Engineer: The target is a ProQ/FINO family protein from Morganellaceae: PRPKKNKAASAAKPPVPVKKTKVSEPSAVKPEKVPVPPTPPKKRMNIIEALGIITRYWPELFPDGQLRPMKIGLKEDLHLDRKVRELPVSVRTLTRCLSSVSYAGDYRLTVVAGAARYDKDGQPCGTVTPEEEADSVKRLEKLRKRQAKGKA

The starting nanobody, numbered sequentially along its chain, is: QVQLVESGGGLVQAGGSLRLSCAASGRTDDIHAMAWFRQAPGKEREFVAAVRQFLPPHYADSVKGRFTISRDNAKNTVFLQMNSLKPEDTAVYYCAATEMWVRRFTEGDFHYWGQGTQVTVSS

Computed backbone of the complex, before any changes:
Amino acid sequence: PRPKKNKAASAAKPPVPVKKTKVSEPSAVKPEKVPVPPTPPKKRMNIIEALGIITRYWPELFPDGQLRPMKIGLKEDLHLDRKVRELPVSVRTLTRCLSSVSYAGDYRLTVVAGAARYDKDGQPCGTVTPEEEADSVKRLEKLRKRQAKGKA
Amino acid sequence: QVQLVESGGGLVQAGGSLRLSCAASGRTDDIHAMAWFRQAPGKEREFVAAVRQFLPPHYADSVKGRFTISRDNAKNTVFLQMNSLKPEDTAVYYCAATEMWVRRFTEGDFHYWGQGTQVTVSS
């Protein structure tokens, strides 16, 4: 097929290092270069969007969209699989999806000692330890307290 | 802010079936869990079954295998299919909902309640 992607072009871009050098640090020349407003705080990816993306590419991880504990090291496995399969999802987007899921209250409810953990193919791979459950309970309680305050 | 309306209760012979419905309206976008509780005369209200948005249904031991909770595609209506009914299932059944993340299904964690629907199972 026609080179629908300019392979040479995609391979040729030397990354400018670290545009990540935070736009927030240079404040001295702010007035003249106001083409870009201050970056608002980044909005966290909503759990529904995150699950939609994850299950599109790894449907066996969370069957029927139901959360369950992820394998330790799953983040690394998914990034590798993304690269190997050339999936149309960026590293940044995948990272945001996994962060949204792993810190969600809904996910923390699944982290109960003895529960199986699952890999990207839906296979059991390890179990939740009592220590991991205790951490999850602490974080869930903090989320519930914030939730109650927001309702008052 | 959320209103819950139960329906489907009635009188049925032991061994029979009933299907309860609970329609939610109002500000339903933040509901984390919906559940059925029941209360027999002279007894405390007890948990029956629940659904949470991203988790499998959960059931009280006394109803496992006989009752099935489900949710329609619109996610504003929850059903309780009750099979193999026993006289001990006779109670007022209440639909409840909460925005709180709940691990255990205690009455105190549920903020919104329906008026209840009577289920009577005769011998």
């Amino acid at each position: 097929p026609r080179p629908k992607k300019n392979k040479a072009a995609s391979a040729a871009k030397p990354p400018v290092p670290v545009k990540k050098t935070k736009v927030s640090e240079p404040s001295a020349v702010k007035p003249e270069k106001v083409p870009v407003p201050p970056t608002p705080p980044k909005k966290r990816m909503n759990i529904i969007e995150a699950l939609g993306i994850i299950t599109r590419y790894w449907p066996e991880l969370f069957p029927d969209g139901q959360l369950r504990p992820m394998k330790i090291g799953l983040k690394e496995d998914l990034h590798l699989d993304r690269k190997v399969r050339e999936l149309p999802v960026s590293v940044r987007t995948l990272t945001r999806c996994l962060s949204s899921v792993s810190y969600a209250g809904d996910y923390r409810l699944t982290v109960v000692a003895g529960a199986a953990r699952y890999d990207k193919d839906g296979q059991p791979c390890g179990t939740v330890t009592p220590e991991e459950e205790a951490d999850s309970v602490k974080r869930l309680e903090k989320l519930r307290k914030r939730q109650a305050k927001g309702k008052a | 802010q959320v209103q819950l309306v139960e329906s489907g209760g009635g009188l049925v012979q032991a061994g029979g079936s009933l299907r309860l419905s609970c329609a939610a309206s109002g500000r339903t976008d933040d509901i984390h869990a919906m559940a059925w509780f029941r209360q027999a005369p002279g007894k405390e209200r007890e948990f029956v079954a629940a659904v949470r948005q991203f988790l499998p249904p959960h059931y009280a031991d006394s109803v496992k295998g006989r009752f099935t909770i489900s949710r329609d595609n619109a996610k504003n209506t929850v059903f309780l299919q009750m099979n193999s009914l026993k006289p001990e299932d006779t109670a007022v059944y209440y639909c409840a909902a909460t925005e709180m993340w709940v691990r255990r299904f205690t009455e105190g964690d549920f903020h919104y309640w329906g008026q209840g629907t009577q289920v009577t199972v005769s011998s």

Analyst: All structures and binding changes here are computed predictions, not measurements.

Engineer: What does D30->Y/L55->W do to the binder?

Analyst: Predicted affinity decreases, so the starting design stays. In CDR1, D30 forms a salt bridge with target K151, whereas the uncharged tyrosine finds no lasting partner. In CDR2, W55 keeps leucine's packing against target L109 and T110 and adds a hydrogen bond to target D106. The lost charge pair may outweigh that addition.

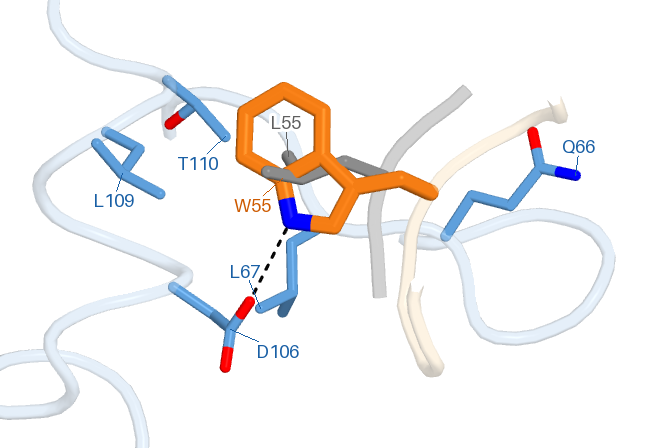
L55->W is shown with the old side chain gray, the new one orange, and target residues including D106, L109 and T110 blue. Throughout, dashed lines are the polar contacts of just the one model drawn; the description keeps to bonds found in a majority of the models.

Engineer: What about R52->K/F54->P/W101->E?

Analyst: That gives a large predicted loss. Originally, R52 only grazes target L109, but F54 lies against target I47, I48, L51 and L67, and W101 in CDR3 against target G105, L109, L140 and L143. The variant cannot be placed reliably, so disruption of these two mostly hydrophobic patches is only a plausible cause.

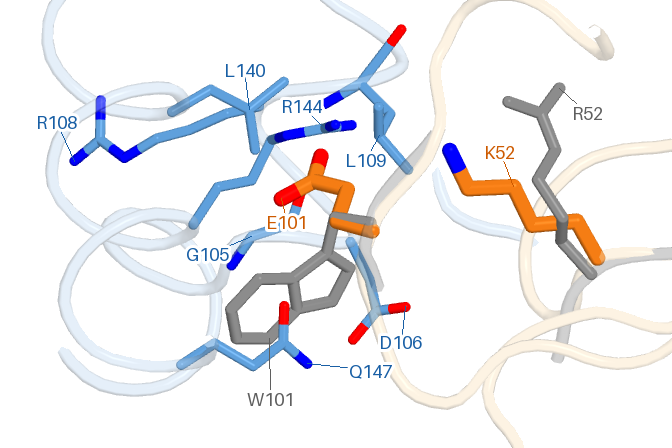
W101->E and R52->K are overlaid on the earlier pose, near target D106, L109 and L140.

Engineer: And F54->P/L55->F?

Analyst: Predicted affinity decreases sharply. No dependable pose shows what becomes of F54's packing or L55's contacts with target L109 and T110. Proline offers less surface than phenylalanine and constrains the backbone, which may suit this loop poorly.

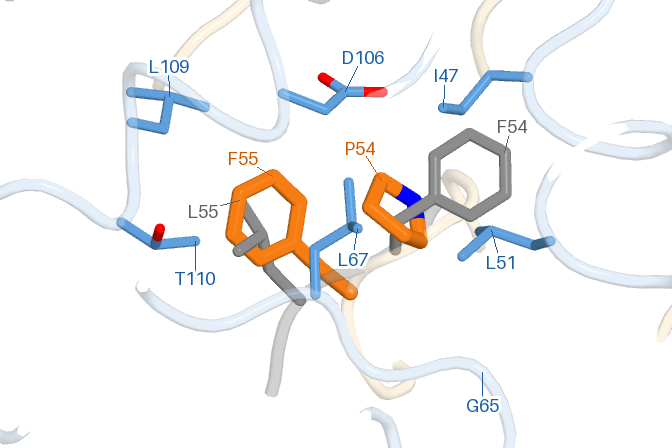
F54->P and L55->F appear with target I47, L51, L67 and L109.

Engineer: How does P56->A/E99->D fare?

Analyst: It brings a predicted gain and becomes the best design so far. The shorter D99 preserves the salt bridge to target K151 and the backbone hydrogen bond to target Q147, while A56 largely gives up proline's packing against target Q66. Binder Q53 and F54 gain backbone hydrogen bonds to target D106, though binder W101 loses some packing. CDR2 may settle more favorably, but neither replacement can be credited alone.

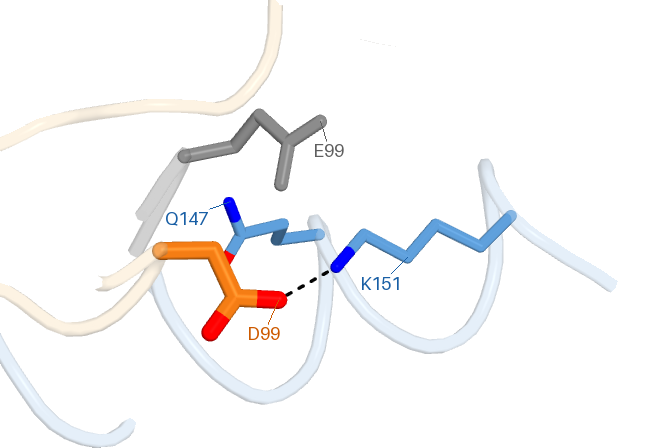
E99->D is shown beside target Q147 and K151.

Engineer: Building on that, what does R52->K/Q53->R do?

Analyst: It is expected to reduce affinity. K52 packs more closely against target L109, and R53 trades a backbone hydrogen bond to target D106 for a salt bridge. Meanwhile, binder F54 loses its hydrogen bond to that aspartate, and binder L55 its packing there. These mixed changes leave the cause unclear.

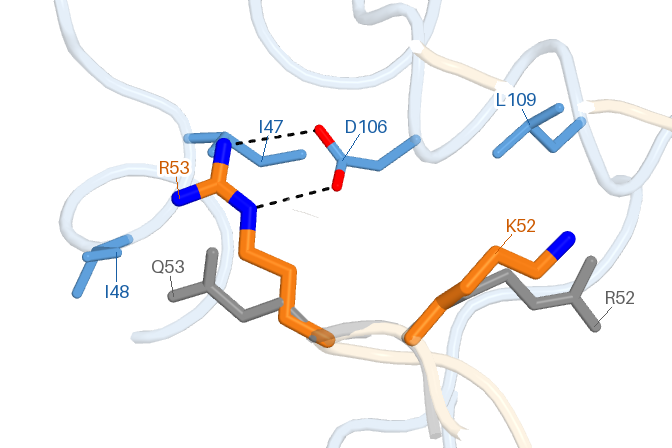
Q53->R and R52->K appear near target D106 and L109.

Engineer: What happens with H32->S/V102->I?

Analyst: Predicted affinity is about unchanged, and neither replacement is kept. In CDR1, serine loses histidine's hydrogen bond to target Q147, while I102, like valine, only brushes target L109. New packing by binder R52 against target D106 and L109 may compensate.

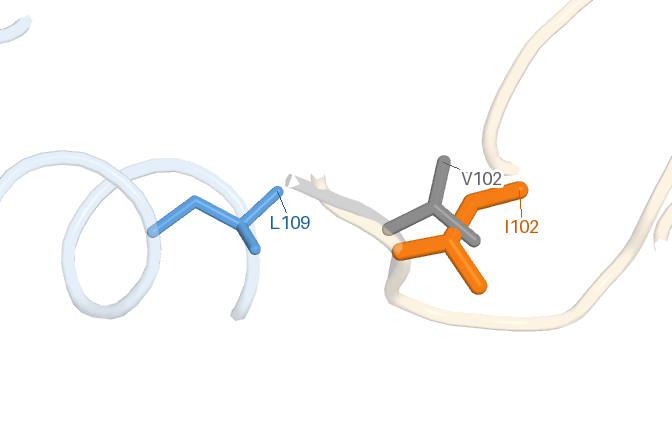
V102->I is shown next to target L109.

Engineer: And L55->M/R103->N?

Analyst: The result is a predicted loss. M55 still rests against target L109 but no longer against D106. In CDR3, R103 lies along target L109 and V112, whereas N103 hardly reaches the former. Arginine's long carbon chain may supply nonpolar contact that asparagine cannot.

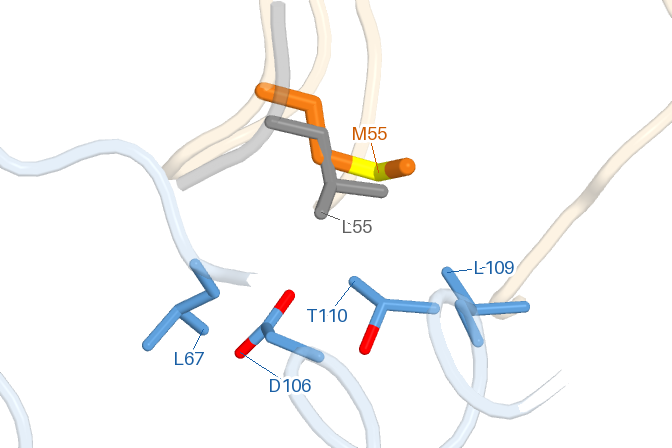
L55->M appears with target L67, D106, L109 and T110.

Engineer: What comes of F54->N/L55->V?

Analyst: Predicted affinity decreases. N54 retains the backbone-to-backbone hydrogen bond with target L67 but loses target I47 and I48. At binder position 55, packing shifts from target D106 and L109 to T110. A small polar residue at 54 probably covers the hydrophobic patch less well.

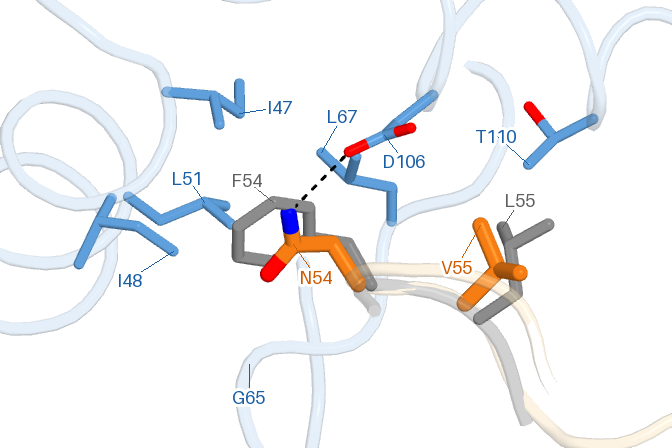
F54->N and L55->V are shown with target I47, I48, L67 and T110.

Engineer: How about R52->K/F54->L/P57->M?

Analyst: This is expected to reduce affinity greatly. Beforehand, F54 is extensively packed, while R52 skims target D106 and L109, and P57 skims target Q66. The variant has no trustworthy pose, so contacts cannot identify the cause. Three replacements together might alter the shape of CDR2.

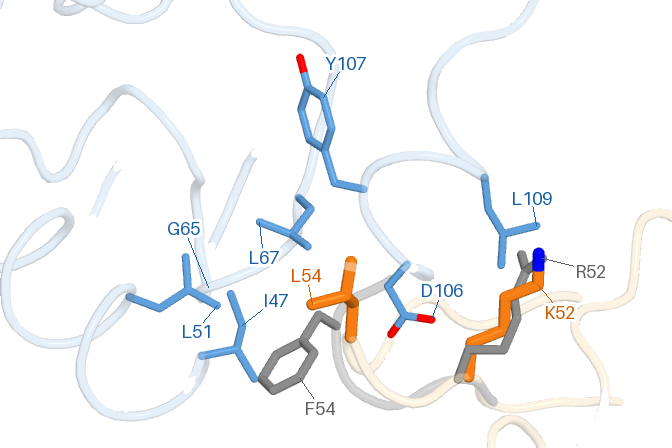
F54->L and R52->K are overlaid on the earlier pose, near target L51, L67, D106 and L109.

Engineer: What does F54->P/D99->E give?

Analyst: It gives a large predicted loss. E99 keeps aspartate's bonds to target Q147 and K151. P54 keeps the backbone bond to target L67 but loses the packing against target I47 and I48 and the hydrogen bond to target D106. Reduced hydrophobic coverage probably matters, although reverting position 99 may contribute.

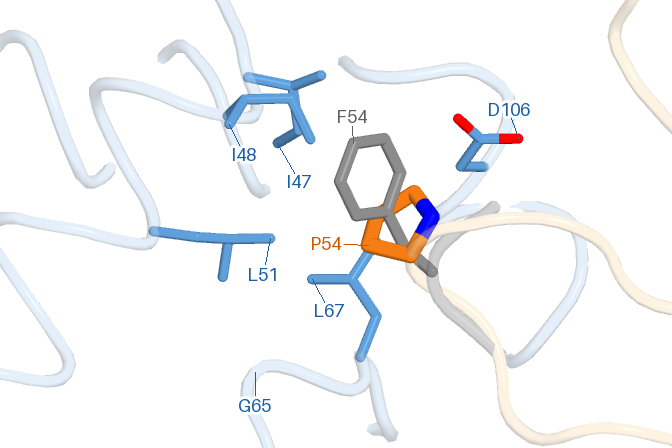
F54->P appears among target I47, I48, L51 and L67.

Engineer: And H32->R/Q53->R?

Analyst: Predicted affinity increases, making this the best design so far. R53 exchanges a backbone hydrogen bond for a salt bridge with target D106, while R32 loses histidine's bond to target Q147. Binder R103 also gains a salt bridge to target E133 and packing against target L140. Positive charge plausibly suits the aspartate, but Q53->R fares worse alongside R52->K, so the accompanying replacement matters.

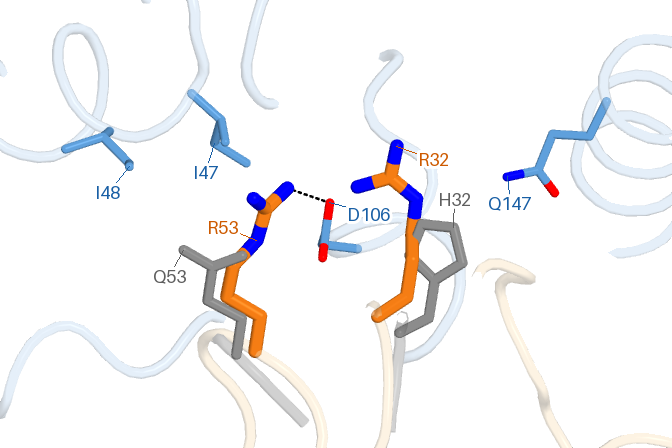
Q53->R and H32->R are shown with target D106 and Q147.

Engineer: From there, what about A56->P/D99->E/M100->R?

Analyst: Predicted affinity holds roughly level, so the best design so far stands. P56 restores packing against target Q66, but E99 lacks the salt bridge to target K151. R100 lies against target R144 as methionine does, now bringing like charges together. These effects may cancel.

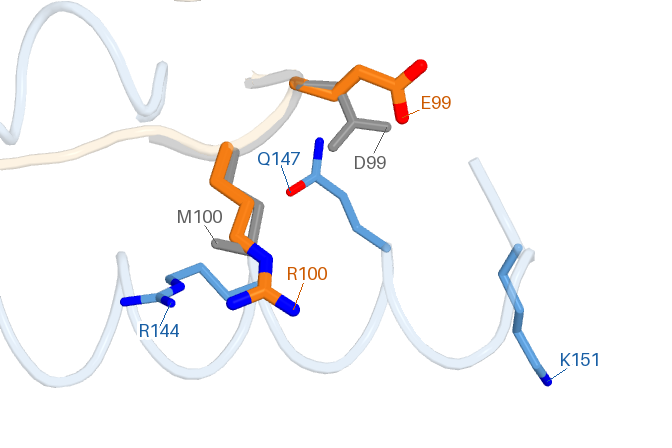
D99->E and M100->R appear beside target R144, Q147 and K151.

Engineer: How does R52->L/R53->H do?

Analyst: It is expected to reduce affinity. Binder position 52 stays at the fringe of target L109, while H53 makes only glancing contact with target D106. Histidine is shorter than arginine and mostly neutral, and the missing salt bridge is a likely contributor.

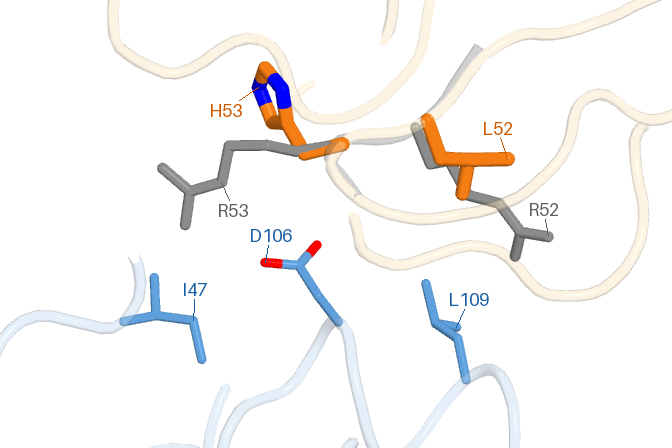
R53->H and R52->L are shown near target I47, D106 and L109.

Engineer: And R52->L/R53->F?

Analyst: Predicted affinity decreases steeply. L52 again just grazes target L109, while F53 loses the salt bridge and holds no stable contact. Binder L55 also shifts off target L109. Only position 53 differs from the preceding design, suggesting that a nonpolar ring suits the surroundings of target D106 even less than histidine does.

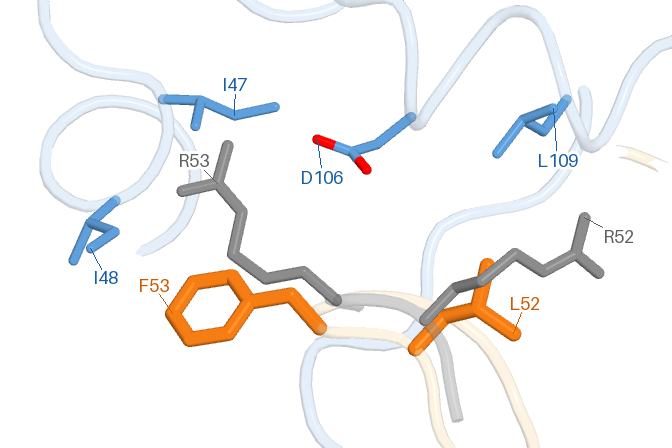
R53->F and R52->L appear with target I47, I48, D106 and L109.

Engineer: What follows from F54->I/W101->Y/V102->F?

Analyst: A predicted loss follows. I54 retains phenylalanine's contacts, and F102 remains peripheral. Y101 loses tryptophan's packing against target L109 and hydrogen bond to target D106, but gains backbone bonds to target R144 and Q147. Binder R103 also stops packing against target L109, while binder R32 gains a salt bridge to target D106. The contacts offer no clear explanation.

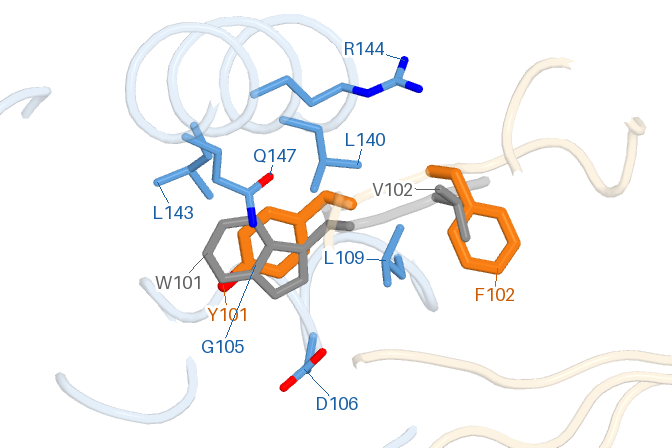
W101->Y and V102->F are shown with target D106, L109, L140 and R144.

Engineer: What about R52->M/R53->S?

Analyst: Predicted affinity decreases. M52 has the same marginal contact with target L109 as arginine, and the short, neutral S53 forfeits the salt bridge to target D106. This again suggests that charge at 53 matters, though R52 could have a structural role.

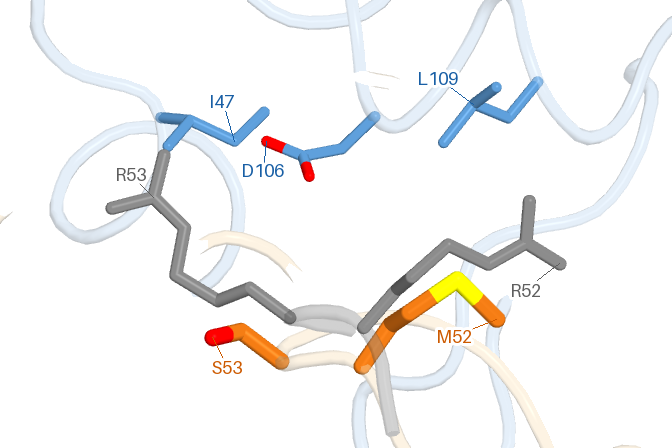
R53->S and R52->M appear near target I47, D106 and L109.

Engineer: And F54->L/W101->L/D109->E?

Analyst: This is expected to enhance affinity and becomes the best design so far. L54 keeps target I47, I48, L51 and L67. L101 gives up target D106 and L109 but retains G105, L140 and L143, adding backbone hydrogen bonds to target R144 and Q147. In CDR3, binder E109 forms a salt bridge with target R144, where the shorter aspartate has no stable contact. Binder R32 also pairs with target D106. Leucine apparently covers both hydrophobic patches adequately, though no replacement's contribution is isolated.

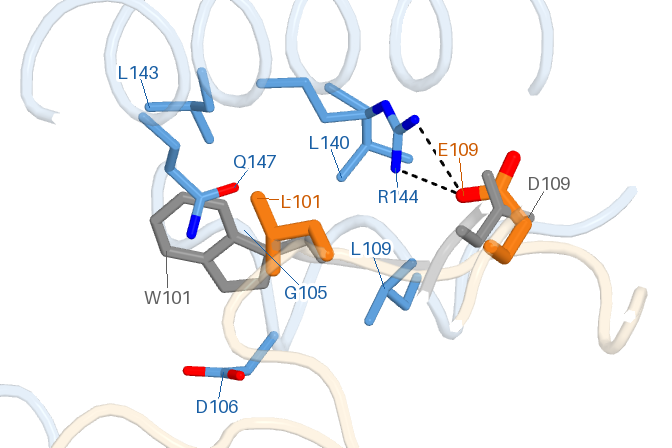
W101->L and D109->E are shown with target L140, L143, R144 and Q147.

Engineer: On that design, what does R32->S/R103->Q do?

Analyst: It produces a predicted loss. S32 drops the salt bridge to target D106. Q103 still packs against target L109 and hydrogen-bonds to its backbone, but loses target V137 and L140. Both the lost charge and the shorter reach may count.

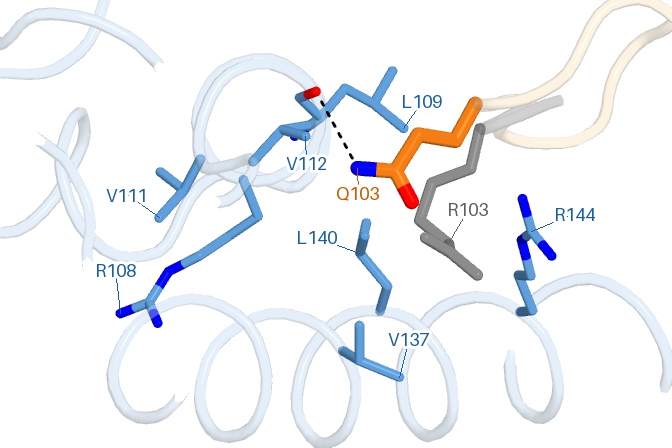
R103->Q appears with target L109, V137 and L140.

Engineer: Which design is best overall?

Analyst: The one carrying H32->R/Q53->R/F54->L/P56->A/E99->D/W101->L/D109->E, with a large predicted gain over the start and a confidently modelled interface: QVQLVESGGGLVQAGGSLRLSCAASGRTDDIRAMAWFRQAPGKEREFVAAVRRLLAPHYADSVKGRFTISRDNAKNTVFLQMNSLKPEDTAVYYCAATDMLVRRFTEGEFHYWGQGTQVTVSS

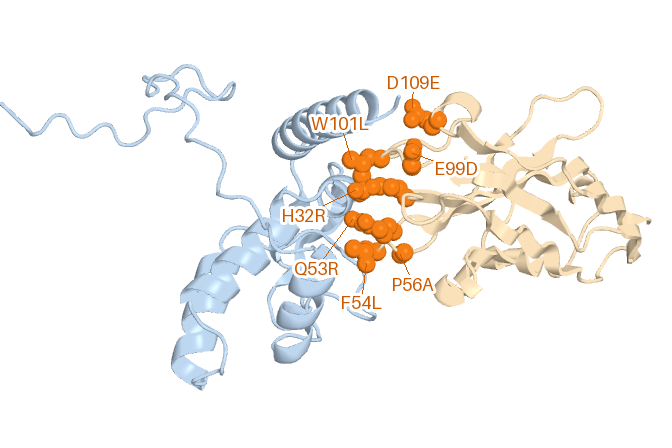
The final complex shows the target in pale blue and the binder in pale orange, with side chains that differ from the start as orange spheres.

Engineer: What does this target want from a binder?

Analyst: The predictions favor hydrophobic side chains on two patches: binder position 54 against target I47, I48, L51 and L67, and binder position 101 against target G105, L140 and L143. Leucine serves at both in the final combination, supported by backbone hydrogen bonds. Binder L55 and the long R103 cover target L109, and binder M100 lies against target R144 and Q147.

Around these patches, they favor complementary charges: binder R32 and R53 for target D106, binder D99 for target K151, and binder E109 for target R144.

They disfavor designs with proline or asparagine at binder position 54, glutamate at 101, shorter side chains at 103, or neutral replacements for R32 and R53. Every design replacing binder R52 also shows a predicted loss, despite its sparse contacts. Because the replacements all come in combinations, these preferences remain inferences.